# Fitting an antibody to a ribonuclease P protein

The target is the protein component of ribonuclease P, a tRNA-processing enzyme, from Cytophagales.

Target sequence: MEGTNHTYRKYSFPKRERLSSKKLIDALFTKGASFYFYPFSVRFLLADENTTCHQFMVSVSKRNFKRAVDRNRIKRLIRESYRLHKHLLDEHLPQGKFLLIAYIYTGKEIHPYDFIESKLVDSFRRLKSKMDQ

Starting antibody Fv: VH: DVQLQESGPSLVKPSQTLSLTCSVTGDFDPEDHRSWIRKFPGNRLEYMGYVTYKGKTRYNPSLKSRISITRDTSKNQYYLDLNSVTTEDTATYYCANGDLDYWGQGTLVTVSA VL: DIVLTQSPATLSVTPGNSVSLSCRASQSISIVLHWYQQKSHESPRLLIKYAKFRNSGIPSRFRGRGRGTRFRLSINSVETEDFGMYFCQQDVRFPYTFGGGTKLEIK

In silico complex, binder last:
Amino acid sequence: MEGTNHTYRKYSFPKRERLSSKKLIDALFTKGASFYFYPFSVRFLLADENTTCHQFMVSVSKRNFKRAVDRNRIKRLIRESYRLHKHLLDEHLPQGKFLLIAYIYTGKEIHPYDFIESKLVDSFRRLKSKMDQ
Amino acid sequence: DVQLQESGPSLVKPSQTLSLTCSVTGDFDPEDHRSWIRKFPGNRLEYMGYVTYKGKTRYNPSLKSRISITRDTSKNQYYLDLNSVTTEDTATYYCANGDLDYWGQGTLVTVSA
Amino acid sequence: DIVLTQSPATLSVTPGNSVSLSCRASQSISIVLHWYQQKSHESPRLLIKYAKFRNSGIPSRFRGRGRGTRFRLSINSVETEDFGMYFCQQDVRFPYTFGGGTKLEIK
């Protein structure tokens, strides 16, 4: 009897919210805007009007992290933080507007979860500002 | 680090326009929003409004049409004009960046005959 | 407008003791609640972002928590430099608003 349906759905990260379409990824990286927010390089693009949720992806360079276990650990930390805090995008963005988003990890080391969490949440303020021009 | 500094008159007569300048120096993001905030006697803070890099403005409805915030990106300055002031506009005025993590030192403006 | 109600208005404490300050929002603001300190003759200083994340350079004795409508700022082992005004602030709904403040003073 822990938690409510409301709480559970708010923090889920289903497949539909995972950016995996080659077409959409290509659009994001060719048409999207970007900004740097250590330890991330962030790319974002306003999704078309038929889109009903944000779509999020994480990238970690093989050049910077040779071992797959290290890259997957970084991706897991970032995805977990996104899962817990993605509702803040709705608080900062206009109603009915959704983004395609890529977080590219640019750090040279694997930062602790608390550091990654604080930086990811703080970067949502920068997204708000970039959208409100 | 970003530095913001307010300048302008410290005394304004009722019914006149209060005009302040904020100068922004240091390692700032030129696309950051530029804000004005004031603190009344008695420690009440009021967010007055902002201007974006592209000139979009948003004003606290409490100030109605009395407020104007403009910016000159070539000088790294932005401005507050508050029309038709009364003694109730006496406050310390602060400029700040969009996230309110960098503030100027504040300037006390007294509205008095 | 979202009203932020801070309590108590004044809090007297002996240095070395711990305190907790309260901020209540008139409607849910998720975790979009920030805390500021303002000492006499200084500008406000950002302490905590998004209810719990300390700003750069802020000592670990400052801790924030809360979500929705109820938020708290705790200061463990208050130091003499901590006395002054504390404000909560929201920027989820325009106009952005501040709480009325809590004065932290020496007992």
């Amino acid at each position: 009897m822990e938690g409510t349906n409301h709480t559970y759905r708010k923090y889920s990260f289903p497949k539909r919210e995972r950016l995996s379409s080659k077409k959409l990824i290509d659009a994001l990286f060719t048409k999207g805007a970007s900004f740097y927010f250590y330890p991330f390089s962030v790319r974002f693009l306003l999704a078309d009007e038929n889109t009903t949720c944000h779509q999020f992806m994480v990238s970690v360079s093989k050049r910077n992290f040779k071992r797959a276990v290290d890259r997957n650990r970084i991706k897991r930390l970032i995805r977990e933080s996104y899962r817990l805090h993605k509702h803040l995008l709705d608080e900062h963005l206009p109603q009915g507007k959704f983004l395609l988003i890529a977080y590219i990890y640019t750090g040279k080391e694997i930062h602790p979860y608390d550091f990654i969490e604080s930086k990811l949440v703080d970067s949502f303020r920068r997204l708000k500002s970039k959208m409100d021009q | 680090d970003v530095q913001l500094q307010e300048s302008g008159p410290s005394l304004v007569k009722p019914s006149q326009t209060l005009s302040l300048t904020c100068s922004v120096t240091g390692d700032f993001d030129p696309e950051d929003h530029r804000s004005w905030i004031r603190k009344f006697p008695g420690n009440r803070l009021e967010y007055m409004g902002y201007v974006t890099y592209k000139g979009k403005t948003r004003y606290n409805p409490s100030l109605k049409s009395r407020i104007s915030i403009t910016r000159d990106t070539s000088k790294n300055q932005y401005y507050l004009d508050l029309n038709s002031v009364t003694t109730e506009d006496t406050a310390t005025y602060y400029c700040a960046n969009g996230d309110l993590d960098y503030w100027g030192q504040g300037t006390l403006v007294t509205v008095s005959a | 407008d979202i009203v932020l109600t801070q309590s108590p208005a004044t809090l007297s404490v002996t240095p070395g003791n711990s305190v907790s300050l309260s901020c209540r929002a008139s409607q849910s603001i998720s975790i979009v609640l920030h805390w500021y300190q303002q000492k006499s003759h200084e500008s406000p200083r950002l302490l905590i972002k998004y209810a719990k994340f300390r700003n750069s350079g802020i000592p670990s004795r400052f801790r924030g928590r809360g979500r929705g409508t109820r938020f708290r700022l705790s200061i463990n082992s208050v130091e003499t430099e901590d006395f002054g005004m504390y404000f909560c602030q929201q920027d989820v709904r325009f106009p952005y608003t501040f709480g009325g403040g809590t004065k932290l003073e020496i007992k």

The site is mostly helical, comprising Tyr11, a patch from His85 to His92 and a charged stretch from Glu117 to Lys130, followed by loop residues Asp132 and Gln133. Antibody residues are marked HC (heavy chain) or LC (light chain) and numbered sequentially along each chain; unmarked residues are the target's.

All structures and binding effects come from scoring modelled interfaces, not from measurement. Each candidate is compared with the parent sequence, the best design up to that point.

## Leucines in place of HC Glu31 and HC Thr52, tyrosine in place of LC Phe53

How do these mutations in CDR-H1, H2 and L2 fare together? They are predicted to destabilize the complex severely. In the parent, HC Glu31 pairs with Lys130, HC Thr52 grazes Asp132 and Gln133, and LC Phe53 rests on Glu117, Ser118 and Val121. The candidate has no reliable pose, and no single mutation can be blamed.

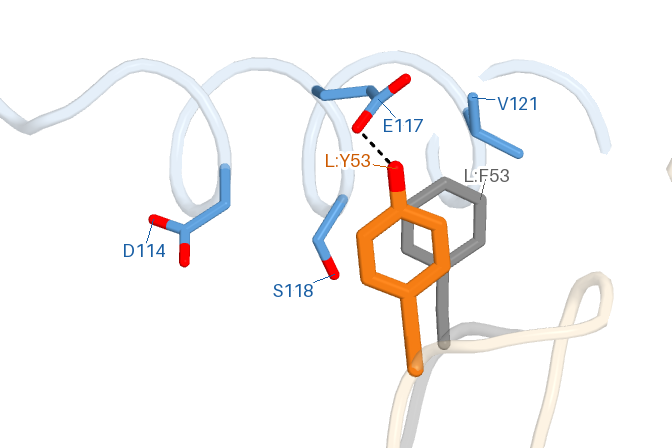
Tyrosine in place of LC Phe53 near Glu117, Ser118 and Val121, with the old side chain gray, the new one orange and target residues blue. Here and below, any dashes link polar atoms that lie close in one sampled model; the discussion ignores those that don't recur across predictions.

## Isoleucine in place of HC Asp99

What does a branched hydrocarbon do in CDR-H3? The result is a predicted loss. Isoleucine keeps the backbone hydrogen bond and packing with Arg125 but gives up aspartate's salt bridge to it, apparently without compensation.

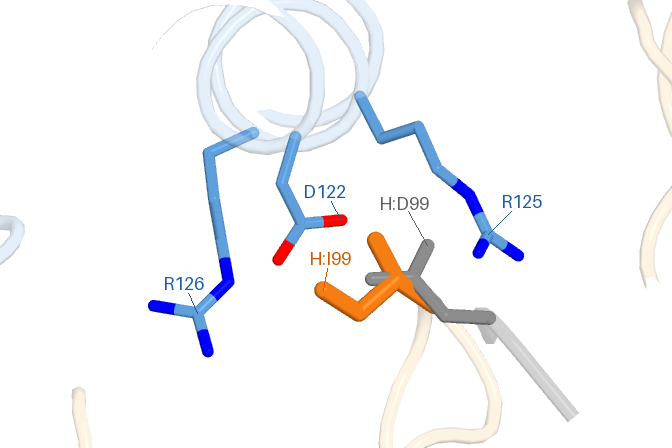
Isoleucine in place of HC Asp99, with Asp122, Arg125 and Arg126.

## Lysine in place of LC Phe53

How does a positive charge fare here in CDR-L2? It is predicted to diminish binding. Lysine pairs with Glu117 and still touches Val121, but packing on Ser118 goes, as does HC Lys56's on Gln133. The ring's broad coverage seems worth more than the salt bridge.

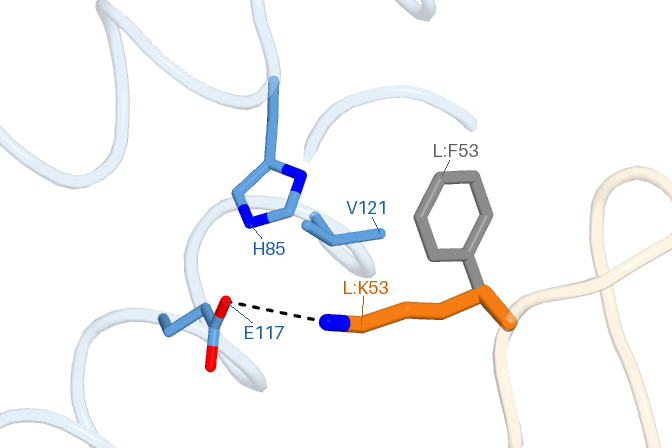
Lysine in place of LC Phe53 near Glu117 and Val121, with the old binder laid onto the new pose.

## Glutamine in place of HC Asp29

Does a longer, neutral side chain matter here in CDR-H1? The score is essentially unchanged, and the parent stays. Aspartate only brushes Arg126 and Lys130, and glutamine makes no steady contact, so little seems at stake.

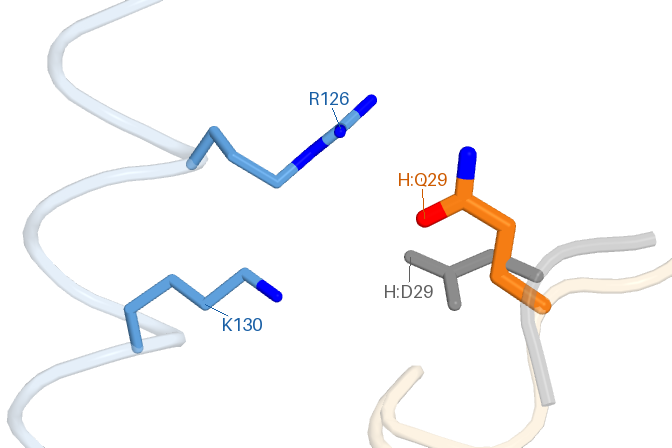
Glutamine in place of HC Asp29, with Arg126 and Lys130.

## Isoleucine in place of HC Thr52

What follows from exchanging this CDR-H2 hydroxyl for hydrocarbon? A large predicted loss, with no dependable pose. Threonine's faint contact with Asp132 and Gln133 does not explain so large an effect. Its small size or polarity may support the loop's shape.

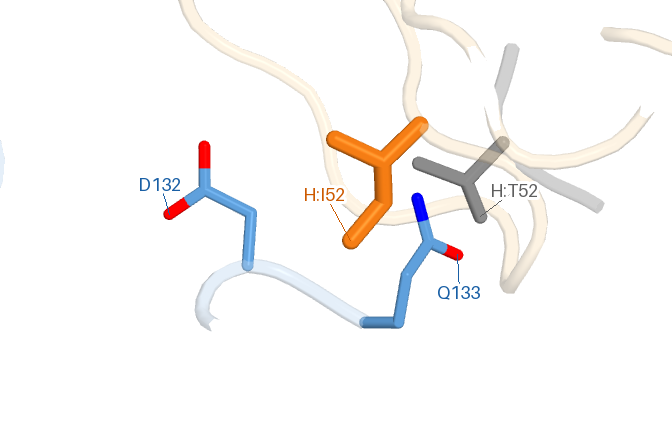
Isoleucine in place of HC Thr52, with Asp132 and Gln133.

## Arginine in place of HC Glu31, glutamate in place of HC Thr52, tyrosine in place of LC Phe53

How does this combination across CDR-H1, H2 and L2 compare? It is far inferior by the score, and its pose is uncertain. Arginine could repel Lys130, the old salt-bridge partner, and glutamate could repel Asp132. The mutations are not separated, though every replacement of HC Thr52 has accompanied a large predicted loss.

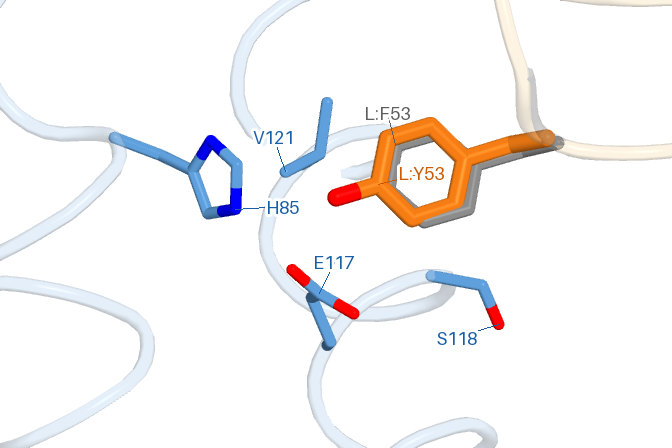
Tyrosine in place of LC Phe53 near Glu117, Ser118 and Val121, with the candidate laid onto the earlier design's pose.

## Phenylalanine in place of LC Val32, arginine in place of LC Lys52, proline in place of LC Asp91

What comes of changing all three light-chain loops? The candidate is predicted to destabilize the complex. LC Phe32 extends packing from His92 to Leu88 and Glu91, and LC Arg52 keeps the salt bridge to Glu117. LC Pro91, however, loses aspartate's salt bridge to Arg125 and backbone hydrogen bond to Lys128, a plausible but unisolated cause.

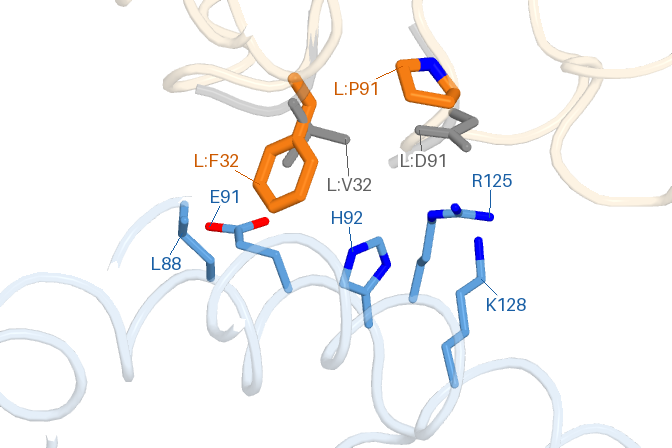
Phenylalanine in place of LC Val32 and proline in place of LC Asp91, with Leu88, Glu91, His92, Arg125 and Lys128.

## Arginine in place of LC Val32

How does a long, charged residue do in CDR-L1? It is predicted to diminish binding sharply. Valine lies against His92, whereas arginine yields no trustworthy pose. Although Glu91 is nearby, the spot may be too confined, or too close to Arg125, for this side chain.

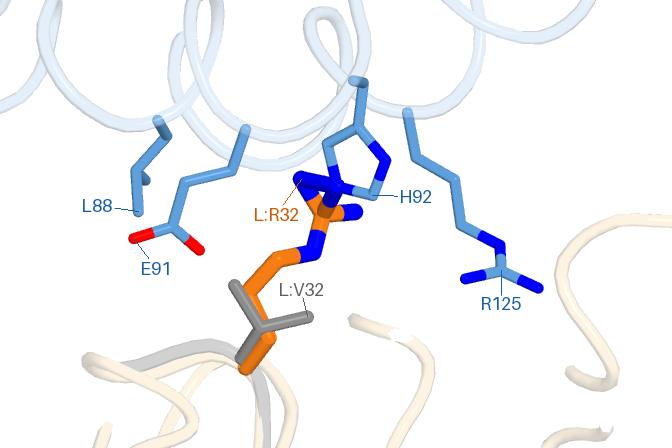
Arginine in place of LC Val32, with Leu88, Glu91, His92 and Arg125.

## Phenylalanine in place of HC Asp99

What does an aromatic ring do in CDR-H3? It is predicted to stabilize the complex, and this candidate becomes the parent sequence. The salt bridge and backbone hydrogen bond to Arg125 disappear, and framework LC Lys49 now sits near that like charge. Yet the ring packs across Arg125, Arg126 and Ser129. Isoleucine reached only Arg125, so a broad, flat face, well suited to lying against arginines, probably matters more than hydrophobicity alone.

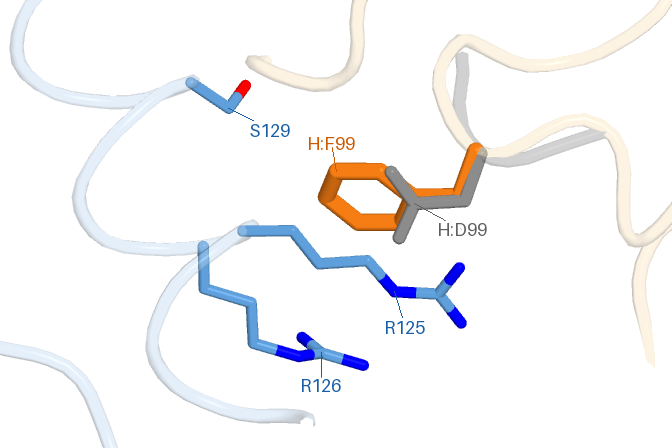
Phenylalanine in place of HC Asp99, with Arg125, Arg126 and Ser129.

## Asparagine in place of HC Asp29

Does removing this CDR-H1 charge matter in the new parent? No real change is predicted, so aspartate stays. It now forms a salt bridge with Lys130, while asparagine merely skims Arg126. That bridge seems dispensable, perhaps because HC Glu31 also engages Lys130.

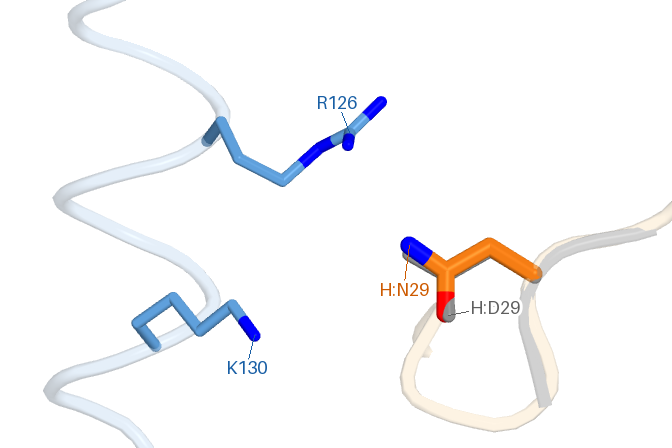
Asparagine in place of HC Asp29, with Arg126 and Lys130.

## Tyrosine in place of HC Phe28, asparagine in place of HC Gly98, glutamate in place of HC Asp101

What happens when one CDR-H1 and two CDR-H3 residues change together? The outcome is a predicted gain, and all are carried forward. None of the old residues touches the target steadily, nor does HC Tyr28. HC Asn98 hydrogen-bonds to Ser129, and the longer HC Glu101 reaches salt bridges with Arg125 and Arg126, despite nearing acidic Asp122.

Elsewhere, LC Asp91 regains its bridge to Arg125 and LC Tyr50 leaves Leu88. The new polar contacts plausibly help, but the credit cannot be divided.

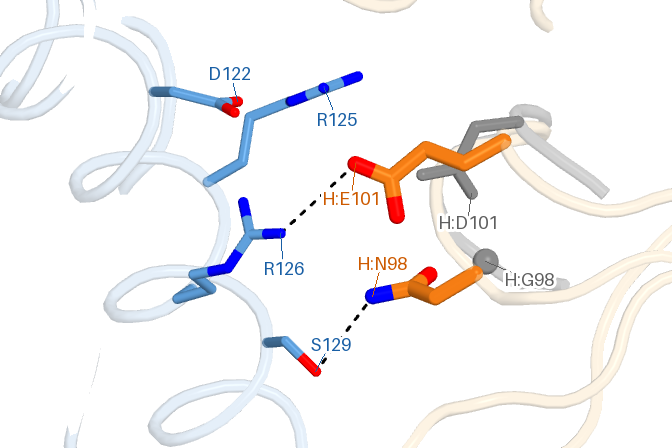
Glutamate in place of HC Asp101 and asparagine in place of HC Gly98, with Asp122, Arg125, Arg126 and Ser129.

## Glutamine in place of HC Phe99

How does a flexible amide compare with the CDR-H3 ring? It is inferior by the score. Glutamine restores the backbone hydrogen bond to Arg125 but packs only there, and HC Glu101 loses its bridges to Arg125 and Arg126. A new pairing of HC Asp29 with Arg126 evidently falls short. The ring may also hold these arginines in position.

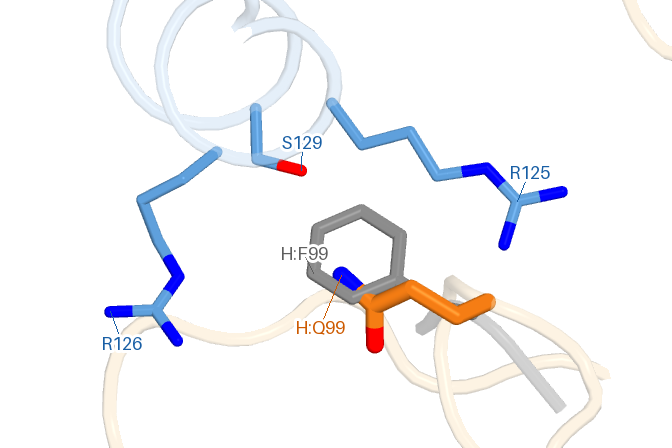
Glutamine in place of HC Phe99, with Arg125, Arg126 and Ser129.

## Isoleucine in place of LC Val32

What does one extra carbon do in CDR-L1? It is predicted to boost binding, and isoleucine joins the parent sequence. Packing spreads from His92 to Leu88 and Glu91, suggesting that a modest nonpolar extension fills spare room. Phenylalanine reached the same residues, but its accompanying mutations obscure its own effect.

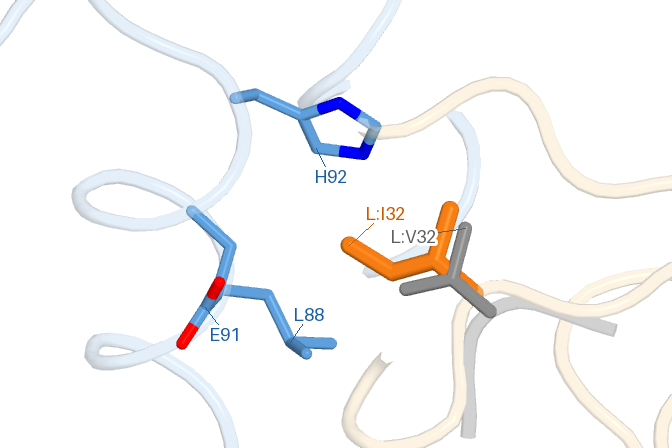
Isoleucine in place of LC Val32, with Leu88, Glu91 and His92.

## Arginine in place of HC His33, aspartate in place of HC Asn98, threonine in place of LC Ile31

Where do these mutations in CDR-H1, H3 and L1 leave the design? It scores about level with the parent, which is retained. HC Arg33 trades histidine's hydrogen bonds to Asp132 for a salt bridge, and HC Asp98 keeps the bond to Ser129. LC Thr31 largely loses isoleucine's packing on Leu88, while LC Tyr50 regains that contact and HC Tyr53 adds a backbone hydrogen bond to Gln133. Gains and losses may cancel.

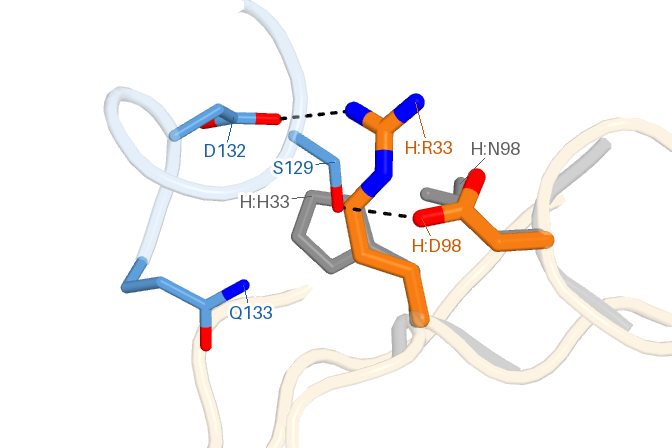
Arginine in place of HC His33 and aspartate in place of HC Asn98, with Ser129, Asp132 and Gln133.

## Aspartate in place of HC Phe99, asparagine in place of LC Phe53, histidine in place of LC Tyr96

How do smaller polar residues fare in CDR-H3, L2 and L3? They bring a steep predicted loss. HC Asp99 recovers its bonds to Arg125 but gives up packing on Arg126 and Ser129. LC Asn53 touches only Ser118, leaving Glu117 and Val121, and LC His96 loses tyrosine's hydrogen bond to Lys128. HC Asn98 also releases Ser129, and HC Glu101 releases Arg125. Several losses probably add up.

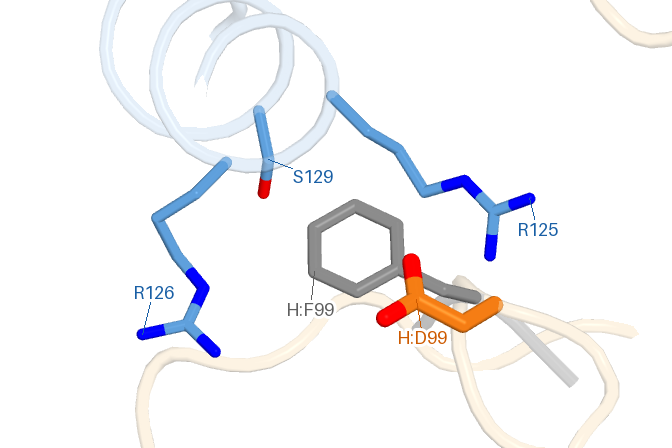
Aspartate in place of HC Phe99, with Arg125, Arg126 and Ser129.

## Histidine in place of HC Lys56

What does a shorter, mostly neutral side chain do in CDR-H2? It is predicted to destabilize the complex. A hydrogen bond to Gln133's backbone replaces lysine's packing there and its salt bridge to Asp132. HC Tyr50 also loses Asp132, and HC His33 loses its bond to that residue's backbone, suggesting that lysine anchors the target's tail for its neighbours.

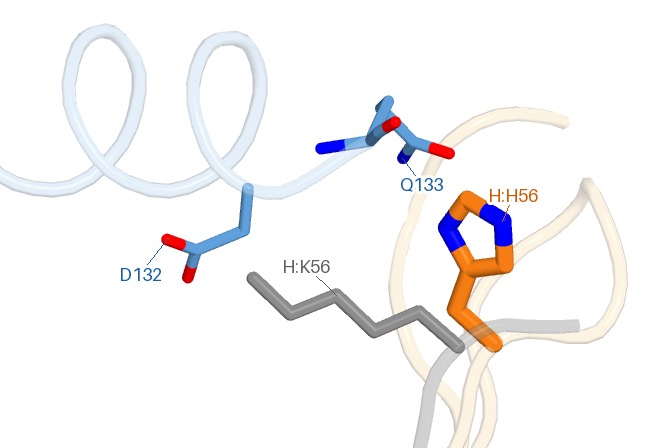
Histidine in place of HC Lys56, with Asp132 and Gln133.

## Arginine in place of LC Tyr50

How does a positive charge compare with this CDR-L2 ring? The candidate is far inferior by the score. Tyrosine hydrogen-bonds to His92 and packs on His92, Val121 and Arg125. Arginine instead bonds to Ser118 and Asp122, close to the like charges of Lys119 and Arg125. The pose shifts, and HC Phe99 slips off Ser129. Tyrosine probably sets the docking position by spanning both helical patches.

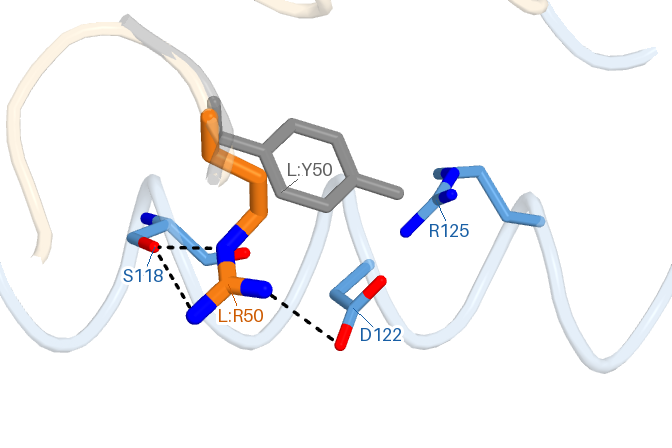
Arginine in place of LC Tyr50 near Ser118, Asp122 and Arg125, with the old binder laid onto the new pose.

## What the predictions favor

The best design carries HC Tyr28, HC Asn98, HC Phe99, HC Glu101 and LC Ile32. It is far superior to the start by the score, with a confidently modelled interface.

Its sequence: VH: DVQLQESGPSLVKPSQTLSLTCSVTGDYDPEDHRSWIRKFPGNRLEYMGYVTYKGKTRYNPSLKSRISITRDTSKNQYYLDLNSVTTEDTATYYCANNFLEYWGQGTLVTVSA VL: DIVLTQSPATLSVTPGNSVSLSCRASQSISIILHWYQQKSHESPRLLIKYAKFRNSGIPSRFRGRGRGTRFRLSINSVETEDFGMYFCQQDVRFPYTFGGGTKLEIK

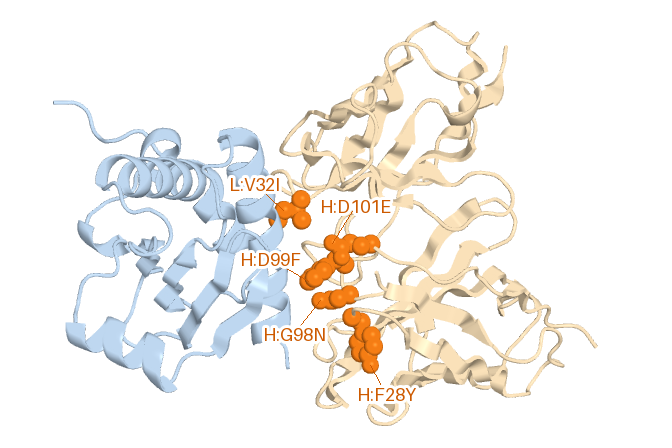
The whole final complex, with the target pale blue, the binder pale orange and side chains that differ from the start as orange spheres.

The predictions favor aromatic rings along the target's helical face: HC Phe99 over Arg125, Arg126 and Ser129, LC Tyr50 across His92, Val121 and Arg125, and LC Phe53 over Glu117, Ser118 and Val121. The Leu88, Glu91 and His92 patch suits a medium nonpolar side chain, LC Ile32.

Around this packing, they favor a long positive side chain, HC Lys56, at Asp132. Acidic LC Asp91 and HC Glu101 at the arginines, and hydrogen bonding from HC Asn98 to Ser129, also appear useful, though none is tested alone. HC Asp29 tolerates neutral amides.

The models argue against trading the interface rings for charged or polar side chains, even when a salt bridge results, against arginine at LC position 32, and against anything bulkier in place of HC Thr52.